A tryptophan sits in a surface loop of the target, a glutaredoxin family protein, with an arginine as its neighbor. The binder facing this site is an antibody Fv with a heavy chain (HC) and a light chain (LC), each numbered sequentially. All structures and outcomes here are model predictions, and none comes from an experiment.

Target sequence: MSEITLTLIGKPGCHLCDDAEAVVATVVKALPEQNIAVEELSIEDDKELFDSYWDQIPVLLINGKVHNYWRIDPERLTTALKELS

Starting design: VH: QVQLVQSGAEVKKPGASVKVSCKASGYTSPRYLIHWVRQAPGQGLEWMGTILYGSGKPNYAQKFQGRVSMTRDTSTSTVYMELSSLRYEDTAVYYCAREDGYDYYDSSGSKILAMQYWGQGTLVTVSS VL: QSVLTQPASVSGSPGQSITISCTGTSSDVGRLSYVSWYQQHPGKAPKLMIYEVSKRPSGVSSRFSGSKSGNTASLTISGLQAEDEADYYCFSDADPDYYVFGGGTKLTVL

Predicted starting complex, target first:
């Protein structure tokens, strides 16, 4: 089983970002047999992230590829992660 | 009250280009998405692409890659869709539609992430 | 090839309930979790009726409801009225890479 990296890009005080974090946490917890690493980045900490995503956050990347903008669907995310394992 | 007013009807020859404008009025914020949707006579709705108004970043349906360009002018609150290499099959009504983005400070989640506001449509006729 | 399949037409009598389906392919699993529904009367722009599967924007009658089961989203119109006669479209709006309309359903009120 290869490691899967989820990257959640957001900012402090972002309500949709908090929702996306909760969905990611719930989905990852429901897949305990998969090797999933989650990292969280902020557009406030990186000019390149800001220039790329400021009006799209929250953004979820799966292994560096954009999966979703704004809202994260738990069923779609679960399906995508199962297909990678 | 948000309104989207589109440019007027156009008649073009095959091989030409058309540029349709969509001007927002009323209260607006920088975080919204403009969809472009067309409808050929007697046919269903066809999604063409989007542009993020704030950044100007477009996303095009694969069918239109290479023929469509979406831009915006923040000084006039106007979004443009340009379709090139026109064919008879491009005869349609072209709509712009606005999807509001999330307000960072809105803890209620009250924004509607869907095409809530629509322009009146612009008829483009491709005829020789 | 993302396709959302709707019946071409449905009909009902005033006061009845009808349901319009919107079915994705097996590769579309999950796309329908953010489905929206649009009503279009002849010569008019579409109007948003349902978003995020089941939410109604302000000003849309509670006679309109939405749901999802598996790979099928549904729009239900209760207490059918003459003015409900229109075309109805589902739209997958969870992810910009997957934005697509269903083929549309003509509702006739008899």
């Amino acid at each position: 089983m290869s490691e899967i990296t989820l990257t959640l890009i957001g900012k402090p005080g972002c309500h949709l970002c908090d929702d996306a974090e909760a969905v990611v946490a719930t989905v990852v917890k429901a897949l305990p047999e998969q090797n999933i690493a989650v990292e969280e980045l902020s557009i406030e900490d990186d000019k390149e992230l800001f220039d790329s995503y400021w009006d799209q956050i929250p953004v979820l990347l799966i292994n560096g590829k954009v999966h979703n903008y704004w809202r994260i669907d738990p069923e779609r995310l679960t399906t995508a992660l199962k297909e990678l394992s | 009250q948000v309104q989207l007013v589109q440019s007027g009807a156009e008649v073009k020859k095959p091989g030409a280009s058309v540029k349709v404008s969509c001007k927002a009025s009323g209260y607006t914020s920088p975080r919204y998405l403009i969809h472009w949707v067309r409808q050929a006579p007697g046919q269903g709705l066809e999604w063409m692409g989007t542009i993020l108004y704030g950044s100007g970043k477009p996303n095009y349906a694969q069918k239109f890659q290479g023929r469509v360009s979406m831009t915006r002018d923040t000084s006039t609150s106007t979004v443009y869709m340009e379709l090139s290499s026109l064919r008879y099959e491009d005869t349609a009504v072209y709509y712009c539609a606005r999807e509001d983005g999330y307000d960072y400070y809105d803890s209620s989640g009250s924004k509607i992430l869907a095409m809530q506001y629509w322009g009146q449509g612009t008829l483009v006729t491709v005829s020789s | 090839q993302s396709v959302l399949t709707q019946p071409a037409s449905v009909s009902g009598s005033p006061g009845q309930s009808i349901t319009i389906s919107c079915t994705g392919t097996s590769s579309d699993v999950g796309r329908l979790s953010y489905v929206s529904w649009y009503q279009q009367h002849p010569g008019k722009a579409p109007k948003l009726m349902i978003y995020e599967v089941s939410k109604r924007p302000s000003g849309v009658s509670s006679r309109f409801s939405g749901s999802k089961s598996g790979n099928t989203a549904s729009l239900t119109i209760s207490g059918l009225q003459a003015e409900d006669e229109a075309d109805y479209y589902c739209f997958s709006d969870a992810d910009p890479d997957y934005y697509v309309f269903g083929g549309g359903t003509k509702l006739t009120v008899l």

Each trial makes one or two replacements in the template, the best design so far, and is judged against it.

## Trial 1: HC 54

HC Gly54→Ser, in CDR-H2, has a negative predicted effect. The glycine only grazes target Trp54 and Asp55, and with serine the complex has no reliable pose. The loop may need glycine's flexibility or small size here.

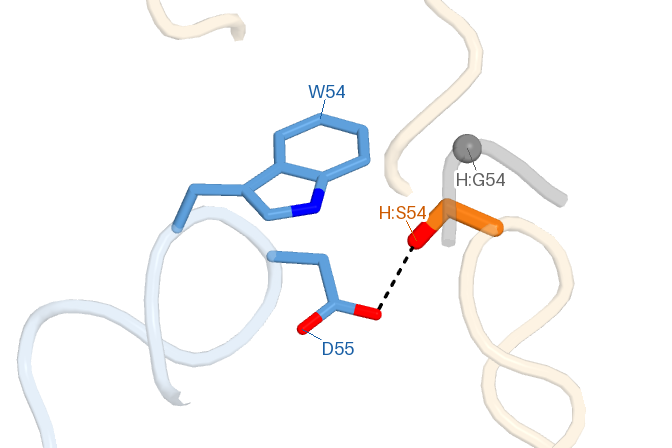
HC Gly54→Ser beside target Trp54 and Asp55, with the old side chain gray, the new one orange and target residues blue. Dashes in these pictures mark polar contacts in a single prediction; the text follows the consensus of the predictions, so the two can differ.

## Trial 2: HC 52 and LC 34

With HC Leu52→Asn and LC Tyr34→Thr, the predicted effect is strongly negative. Leu52 in CDR-H2 rests on target Gln56 and Trp70, and Tyr34 in CDR-L1 on target Arg71 and Asp73. The variant cannot be placed with confidence. Both replacements give up packing surface, so either could be responsible.

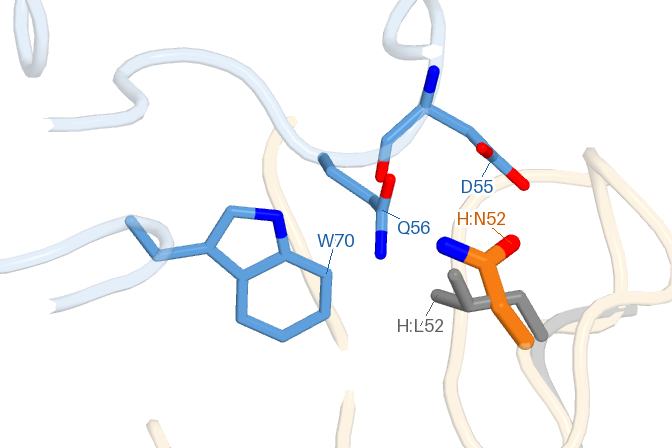
HC Leu52→Asn, laid onto the template's pose, with target Asp55, Gln56 and Trp70.

## Trial 3: HC 52 and LC 98

The predicted effect of HC Leu52→Ile with LC Tyr98→Arg is negative, and the pose is uncertain. Isoleucine stays hydrophobic but branches nearer the backbone, which may fit target Trp70 less well. In CDR-L3, Tyr98 lies against target Arg76, where another arginine could be repelled. The two effects cannot be separated.

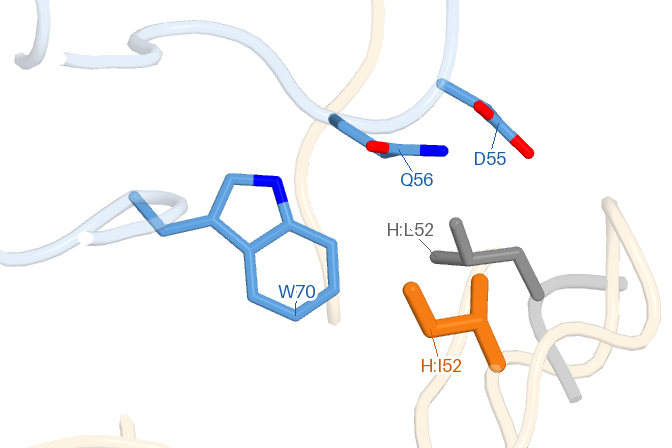
HC Leu52→Ile near target Asp55, Gln56 and Trp70.

## Trial 4: HC 30

HC Pro30→Leu, in CDR-H1, is predicted to be about neutral. Leucine packs against target Trp54, which proline only brushes. Small shifts elsewhere add contacts with target Cys14 and Leu16 but remove others with Trp70, Glu75 and Asn68, perhaps cancelling any gain. The template keeps proline.

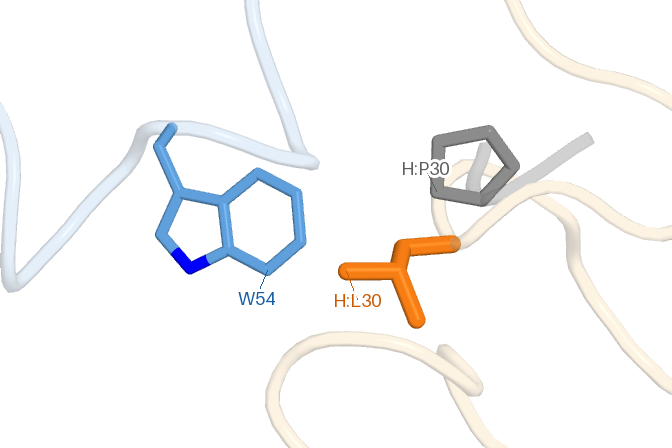
HC Pro30→Leu beside target Trp54.

## Trial 5: HC 31 and HC 52

Pairing HC Arg31→Tyr with HC Leu52→Ile gives a negative predicted effect. Arg31 in CDR-H1 lies against target Asp55, a natural neighbor for a positive charge, and the variant has no dependable pose. Ile52 has now appeared in two unfavorable pairs, which casts suspicion on it without proving it the cause.

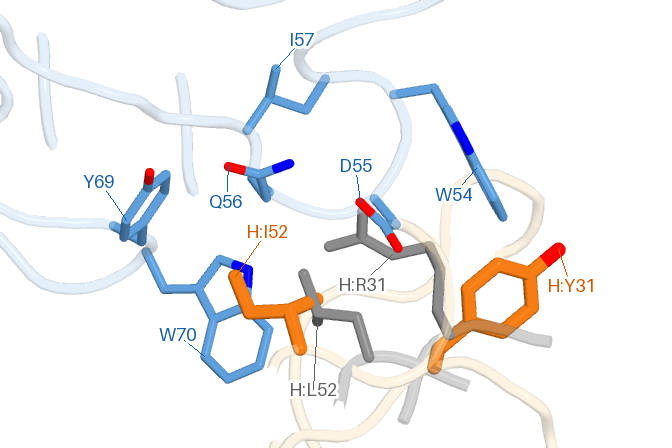
HC Arg31→Tyr and Leu52→Ile among target Trp54, Asp55, Gln56 and Trp70.

## Trial 6: HC 102

For HC Tyr102→Asn, in CDR-H3, the predicted effect is positive. Tyrosine packs against target Leu16. Asparagine keeps that contact and adds a hydrogen bond to the backbone of target Ile57, suggesting that a compact polar group can reach a partner the ring cannot. Although LC Ala94 loses its backbone hydrogen bond to target Asn68, Asn102 enters the template.

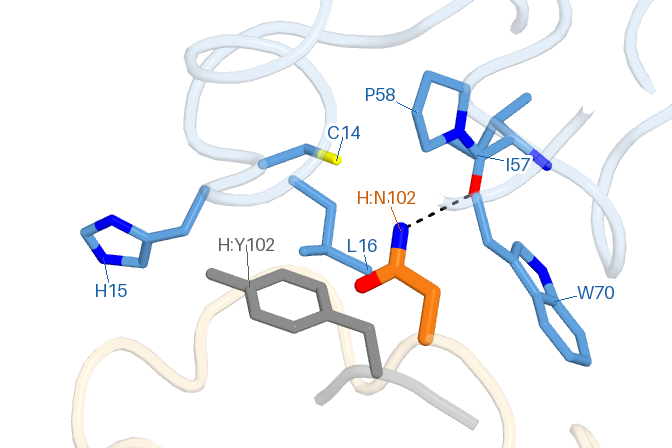
HC Tyr102→Asn with target Leu16, Ile57 and Trp70.

## Trial 7: HC 53 and HC 105

HC Tyr53→Asp and HC Tyr105→Thr together have a large negative predicted effect. Tyr53 has no lasting target contact, whereas Tyr105 in CDR-H3 hydrogen-bonds to target Lys11, covers Gly13 and bonds through its backbone to His15. No trustworthy pose emerges. Losing Tyr105's reach is a plausible cause, though Asp53 could also disturb CDR-H2.

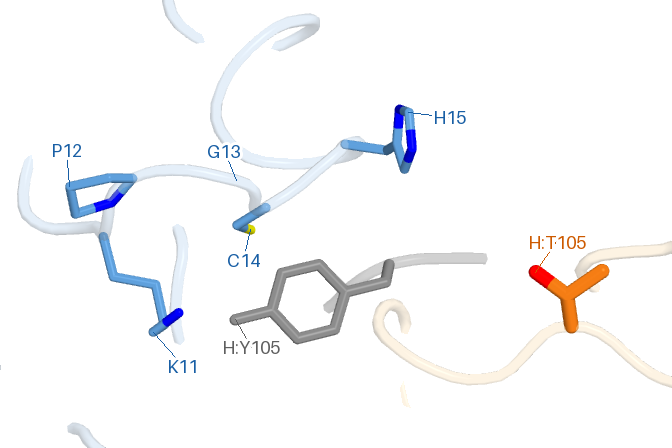
HC Tyr105→Thr, laid onto the template's pose, with target Lys11, Gly13 and His15.

## Trial 8: HC 57 and HC 99

The prediction for HC Lys57→His with HC Glu99→Phe is strongly negative. Lys57 in CDR-H2 hydrogen-bonds to target Gln56 and the backbone of Ser52, while Glu99 in CDR-H3 rests against target Trp70. The variant's placement is unresolved. Histidine may be too short, or phenylalanine too bulky.

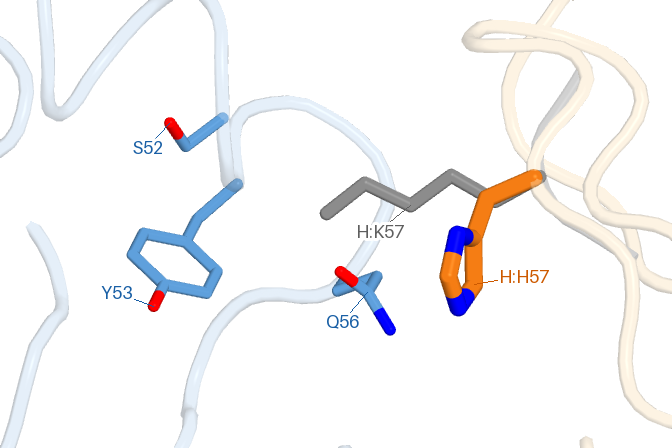
HC Lys57→His, laid onto the template's pose, with target Ser52 and Gln56.

## Trial 9: HC 99

HC Glu99→Gln has a positive predicted effect. Glutamine makes less contact with target Trp70 than glutamate does, and the backbone hydrogen bond from LC Ala94 to target Asn68 returns. These contacts explain little, but a neutral amide may be cheaper than a charge to shield from water beside the tryptophan. Gln99 is carried forward.

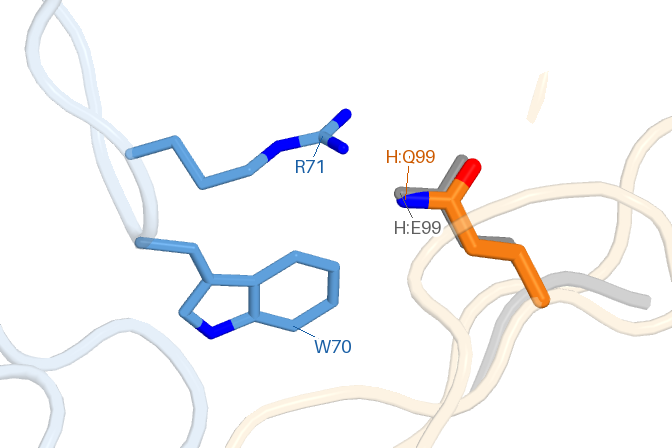
HC Glu99→Gln near target Trp70 and Arg71.

## Trial 10: HC 113 and LC 94

Combining HC Leu113→Phe with LC Ala94→Glu yields a positive predicted effect. In CDR-H3, Leu113 contacts target Trp70 and Arg71. Phenylalanine keeps that packing and extends it to target Leu16, though the backbone hydrogen bond to Arg71 goes. Glu94 in CDR-L3 finds no stable partner, and the bond to target Asn68 disappears.

Elsewhere, HC Asn102 settles against target Trp70 and LC Val29 against Thr79, while LC Asp95 loses its salt bridge to Arg76. The broader ring is a plausible source of the gain, but this trial cannot assign credit. Both replacements join the template.

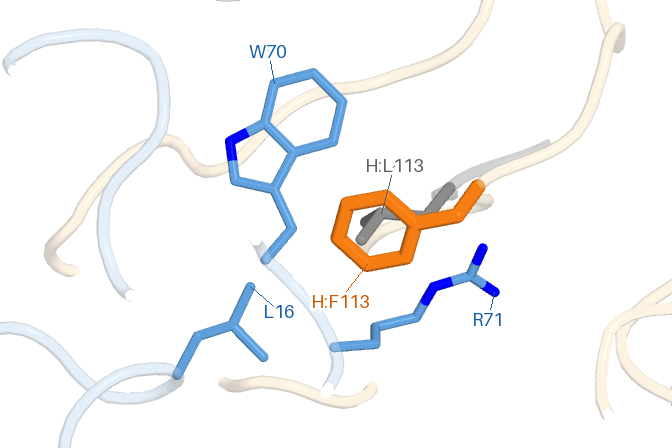
HC Leu113→Phe with target Leu16, Trp70 and Arg71.

## Trial 11: HC 102 and LC 97

With HC Asn102→Thr and LC Asp97→Ala, the predicted effect is sharply negative. Threonine keeps the hydrogen bond to the backbone of target Ile57 but no longer packs against Leu16 and Trp70. Ala97 in CDR-L3 still touches target Tyr69, without aspartate's hydrogen bond. Either loss may matter, and HC Lys57 and Tyr105 lose bonds to the target as well.

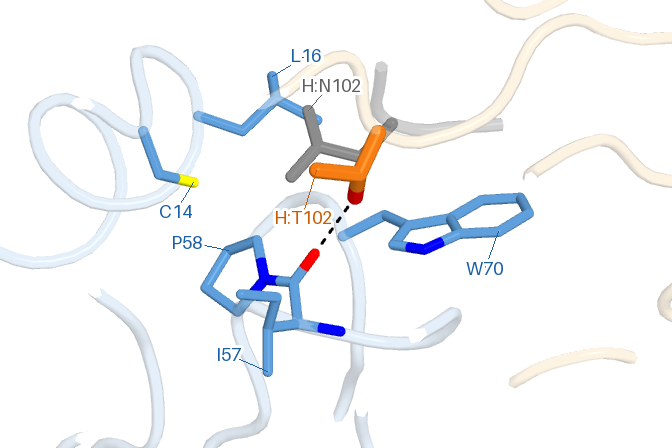
HC Asn102→Thr with target Leu16, Ile57 and Trp70.

## Trial 12: HC 108 and LC 30

HC Ser108→Pro with LC Gly30→Ala leaves the prediction essentially unchanged. Ser108 in CDR-H3 touches target Leu16 and hydrogen-bonds to Asp19, whereas proline leans on His15. In CDR-L1, alanine trades glycine's backbone hydrogen bond to target Arg76 for packing against it. New packing may offset the lost bonds, and neither replacement is kept.

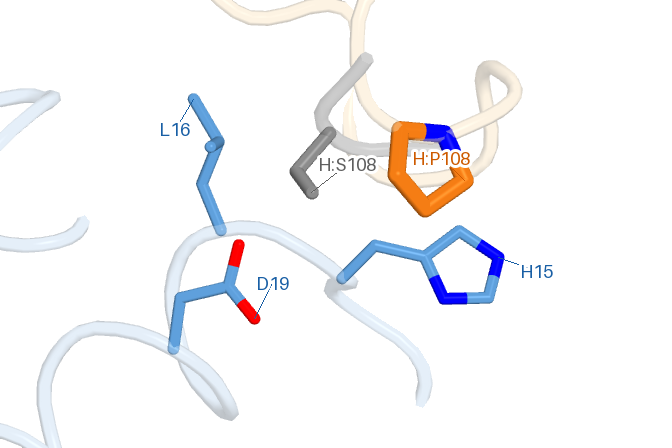
HC Ser108→Pro near target His15, Leu16 and Asp19.

## Trial 13: HC 113

The predicted effect of HC Phe113→Val is large and negative. Valine packs against target Arg71 and bonds to it through the backbone, but reaches neither Leu16 nor Trp70. The pose shifts, with HC Arg31 moving onto target Trp70 and Ile57 and HC Asn102 losing its bond to Ile57. The ring appears to help hold the binder in register.

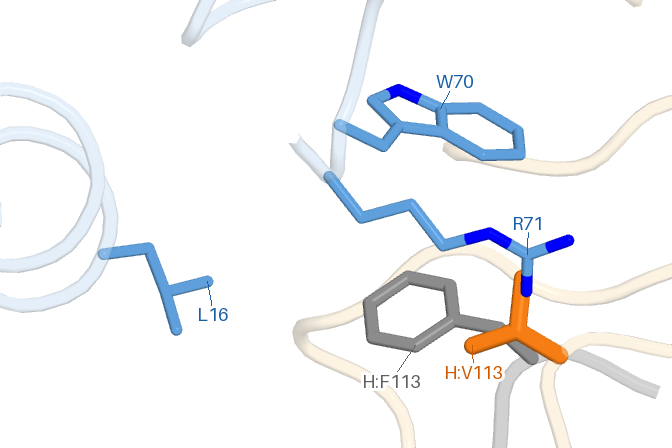
HC Phe113→Val with target Leu16, Trp70 and Arg71.

## Trial 14: HC 57

HC Lys57→Ser produces a strongly negative predicted effect. The hydrogen bonds to target Ser52 and Gln56 vanish, and serine makes no lasting contact in their place. CDR-L1 also loses its hold on target Arg76 and Thr79. Lysine's long, charged side chain therefore seems to steady more than its own neighborhood.

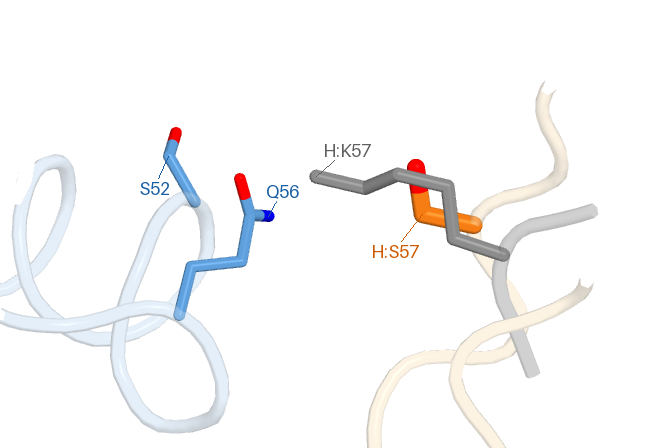
HC Lys57→Ser near target Ser52 and Gln56.

## Trial 15: HC 108

For HC Ser108→Gly, the predicted effect is negligible. Glycine gives up the hydrogen bond to target Asp19 and scarcely reaches Leu16. Together with the proline variant, this suggests that the bond contributes little, perhaps because water can substitute for it. Serine stays.

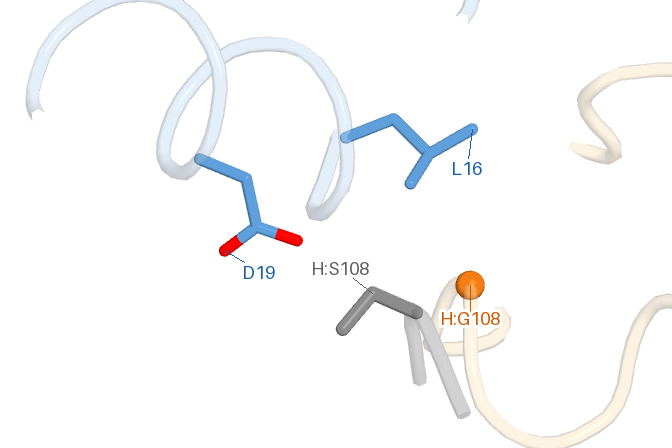
HC Ser108→Gly near target Leu16 and Asp19.

## Trial 16: HC 113

HC Phe113→Leu has a strongly negative predicted effect. Leucine packs only against target Arg71, abandoning Leu16 and Trp70, and HC Asn102 also comes away from Trp70. Because LC Glu94 remains, this reversal isolates position 113 and supports the ring as the source of the gain in trial 10.

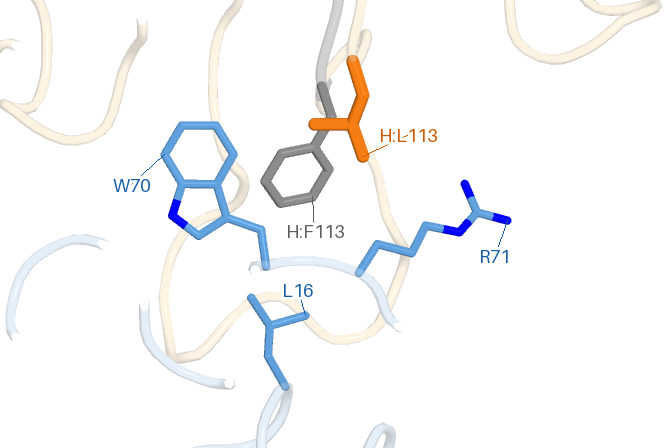
HC Phe113→Leu with target Leu16, Trp70 and Arg71.

## Trial 17: HC 57 and HC 100

Together, HC Lys57→Tyr and HC Asp100→Phe give a large negative predicted effect. Tyrosine removes the amine that bonds to target Ser52 and Gln56, and phenylalanine adds bulk in CDR-H3 where aspartate just skims target Trp70. The pose is undetermined. The result fits the other Lys57 replacements, though Phe100 may contribute.

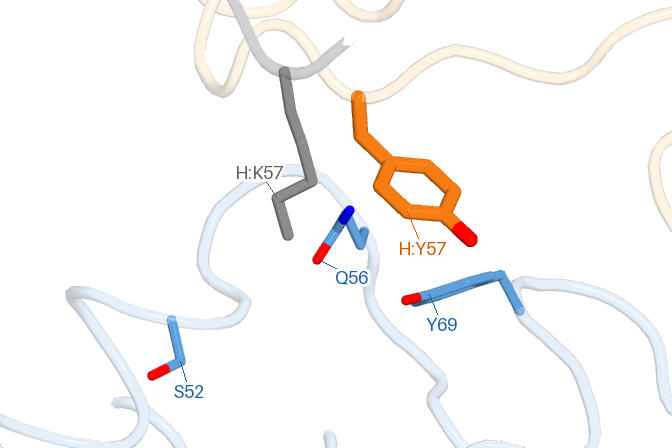
HC Lys57→Tyr near target Ser52, Gln56 and Tyr69.

## What the predictions favor

The best design is the template from trial 10, carrying HC Glu99→Gln, HC Tyr102→Asn, HC Leu113→Phe and LC Ala94→Glu. It is predicted to be far better than the start, with a confidently modelled interface.

Final design: VH: QVQLVQSGAEVKKPGASVKVSCKASGYTSPRYLIHWVRQAPGQGLEWMGTILYGSGKPNYAQKFQGRVSMTRDTSTSTVYMELSSLRYEDTAVYYCARQDGNDYYDSSGSKIFAMQYWGQGTLVTVSS VL: QSVLTQPASVSGSPGQSITISCTGTSSDVGRLSYVSWYQQHPGKAPKLMIYEVSKRPSGVSSRFSGSKSGNTASLTISGLQAEDEADYYCFSDEDPDYYVFGGGTKLTVL

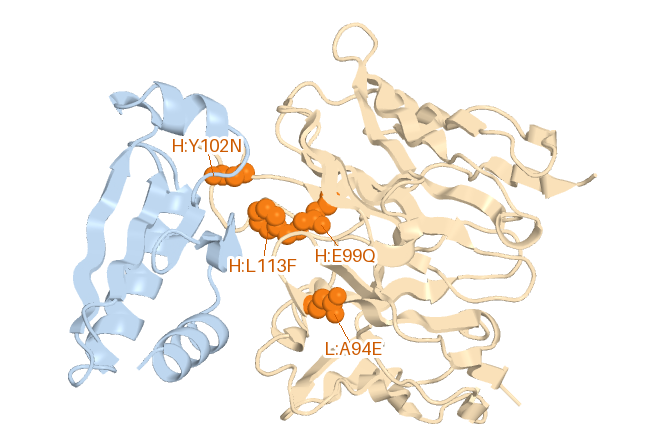
The whole final complex, with the target pale blue, the binder pale orange and side chains that differ from the start as orange spheres.

Around target Trp70, the predictions favor an aromatic ring at HC 113 that spans Leu16, Trp70 and Arg71. They also favor a compact amide at HC 102 that packs there while bonding to the Ile57 backbone, and neutral glutamine over glutamate at HC 99. Toward target Ser52 and Gln56, they favor the long hydrogen-bond donor of HC Lys57.

HC Leu52, HC Tyr105, LC Tyr34 and LC Asp97 look worth keeping for their packing and hydrogen bonds, although each is replaced only in pairs. In the final model, LC Glu52 and Asp93 also form salt bridges with target Arg71 and Arg76. HC 30 and HC 108 tolerate the replacements tried, and LC Glu94 has no demonstrated benefit.

The predictions argue against smaller aliphatic side chains at HC 113, against giving up lysine at HC 57, and against adding even serine's small side chain at HC 54.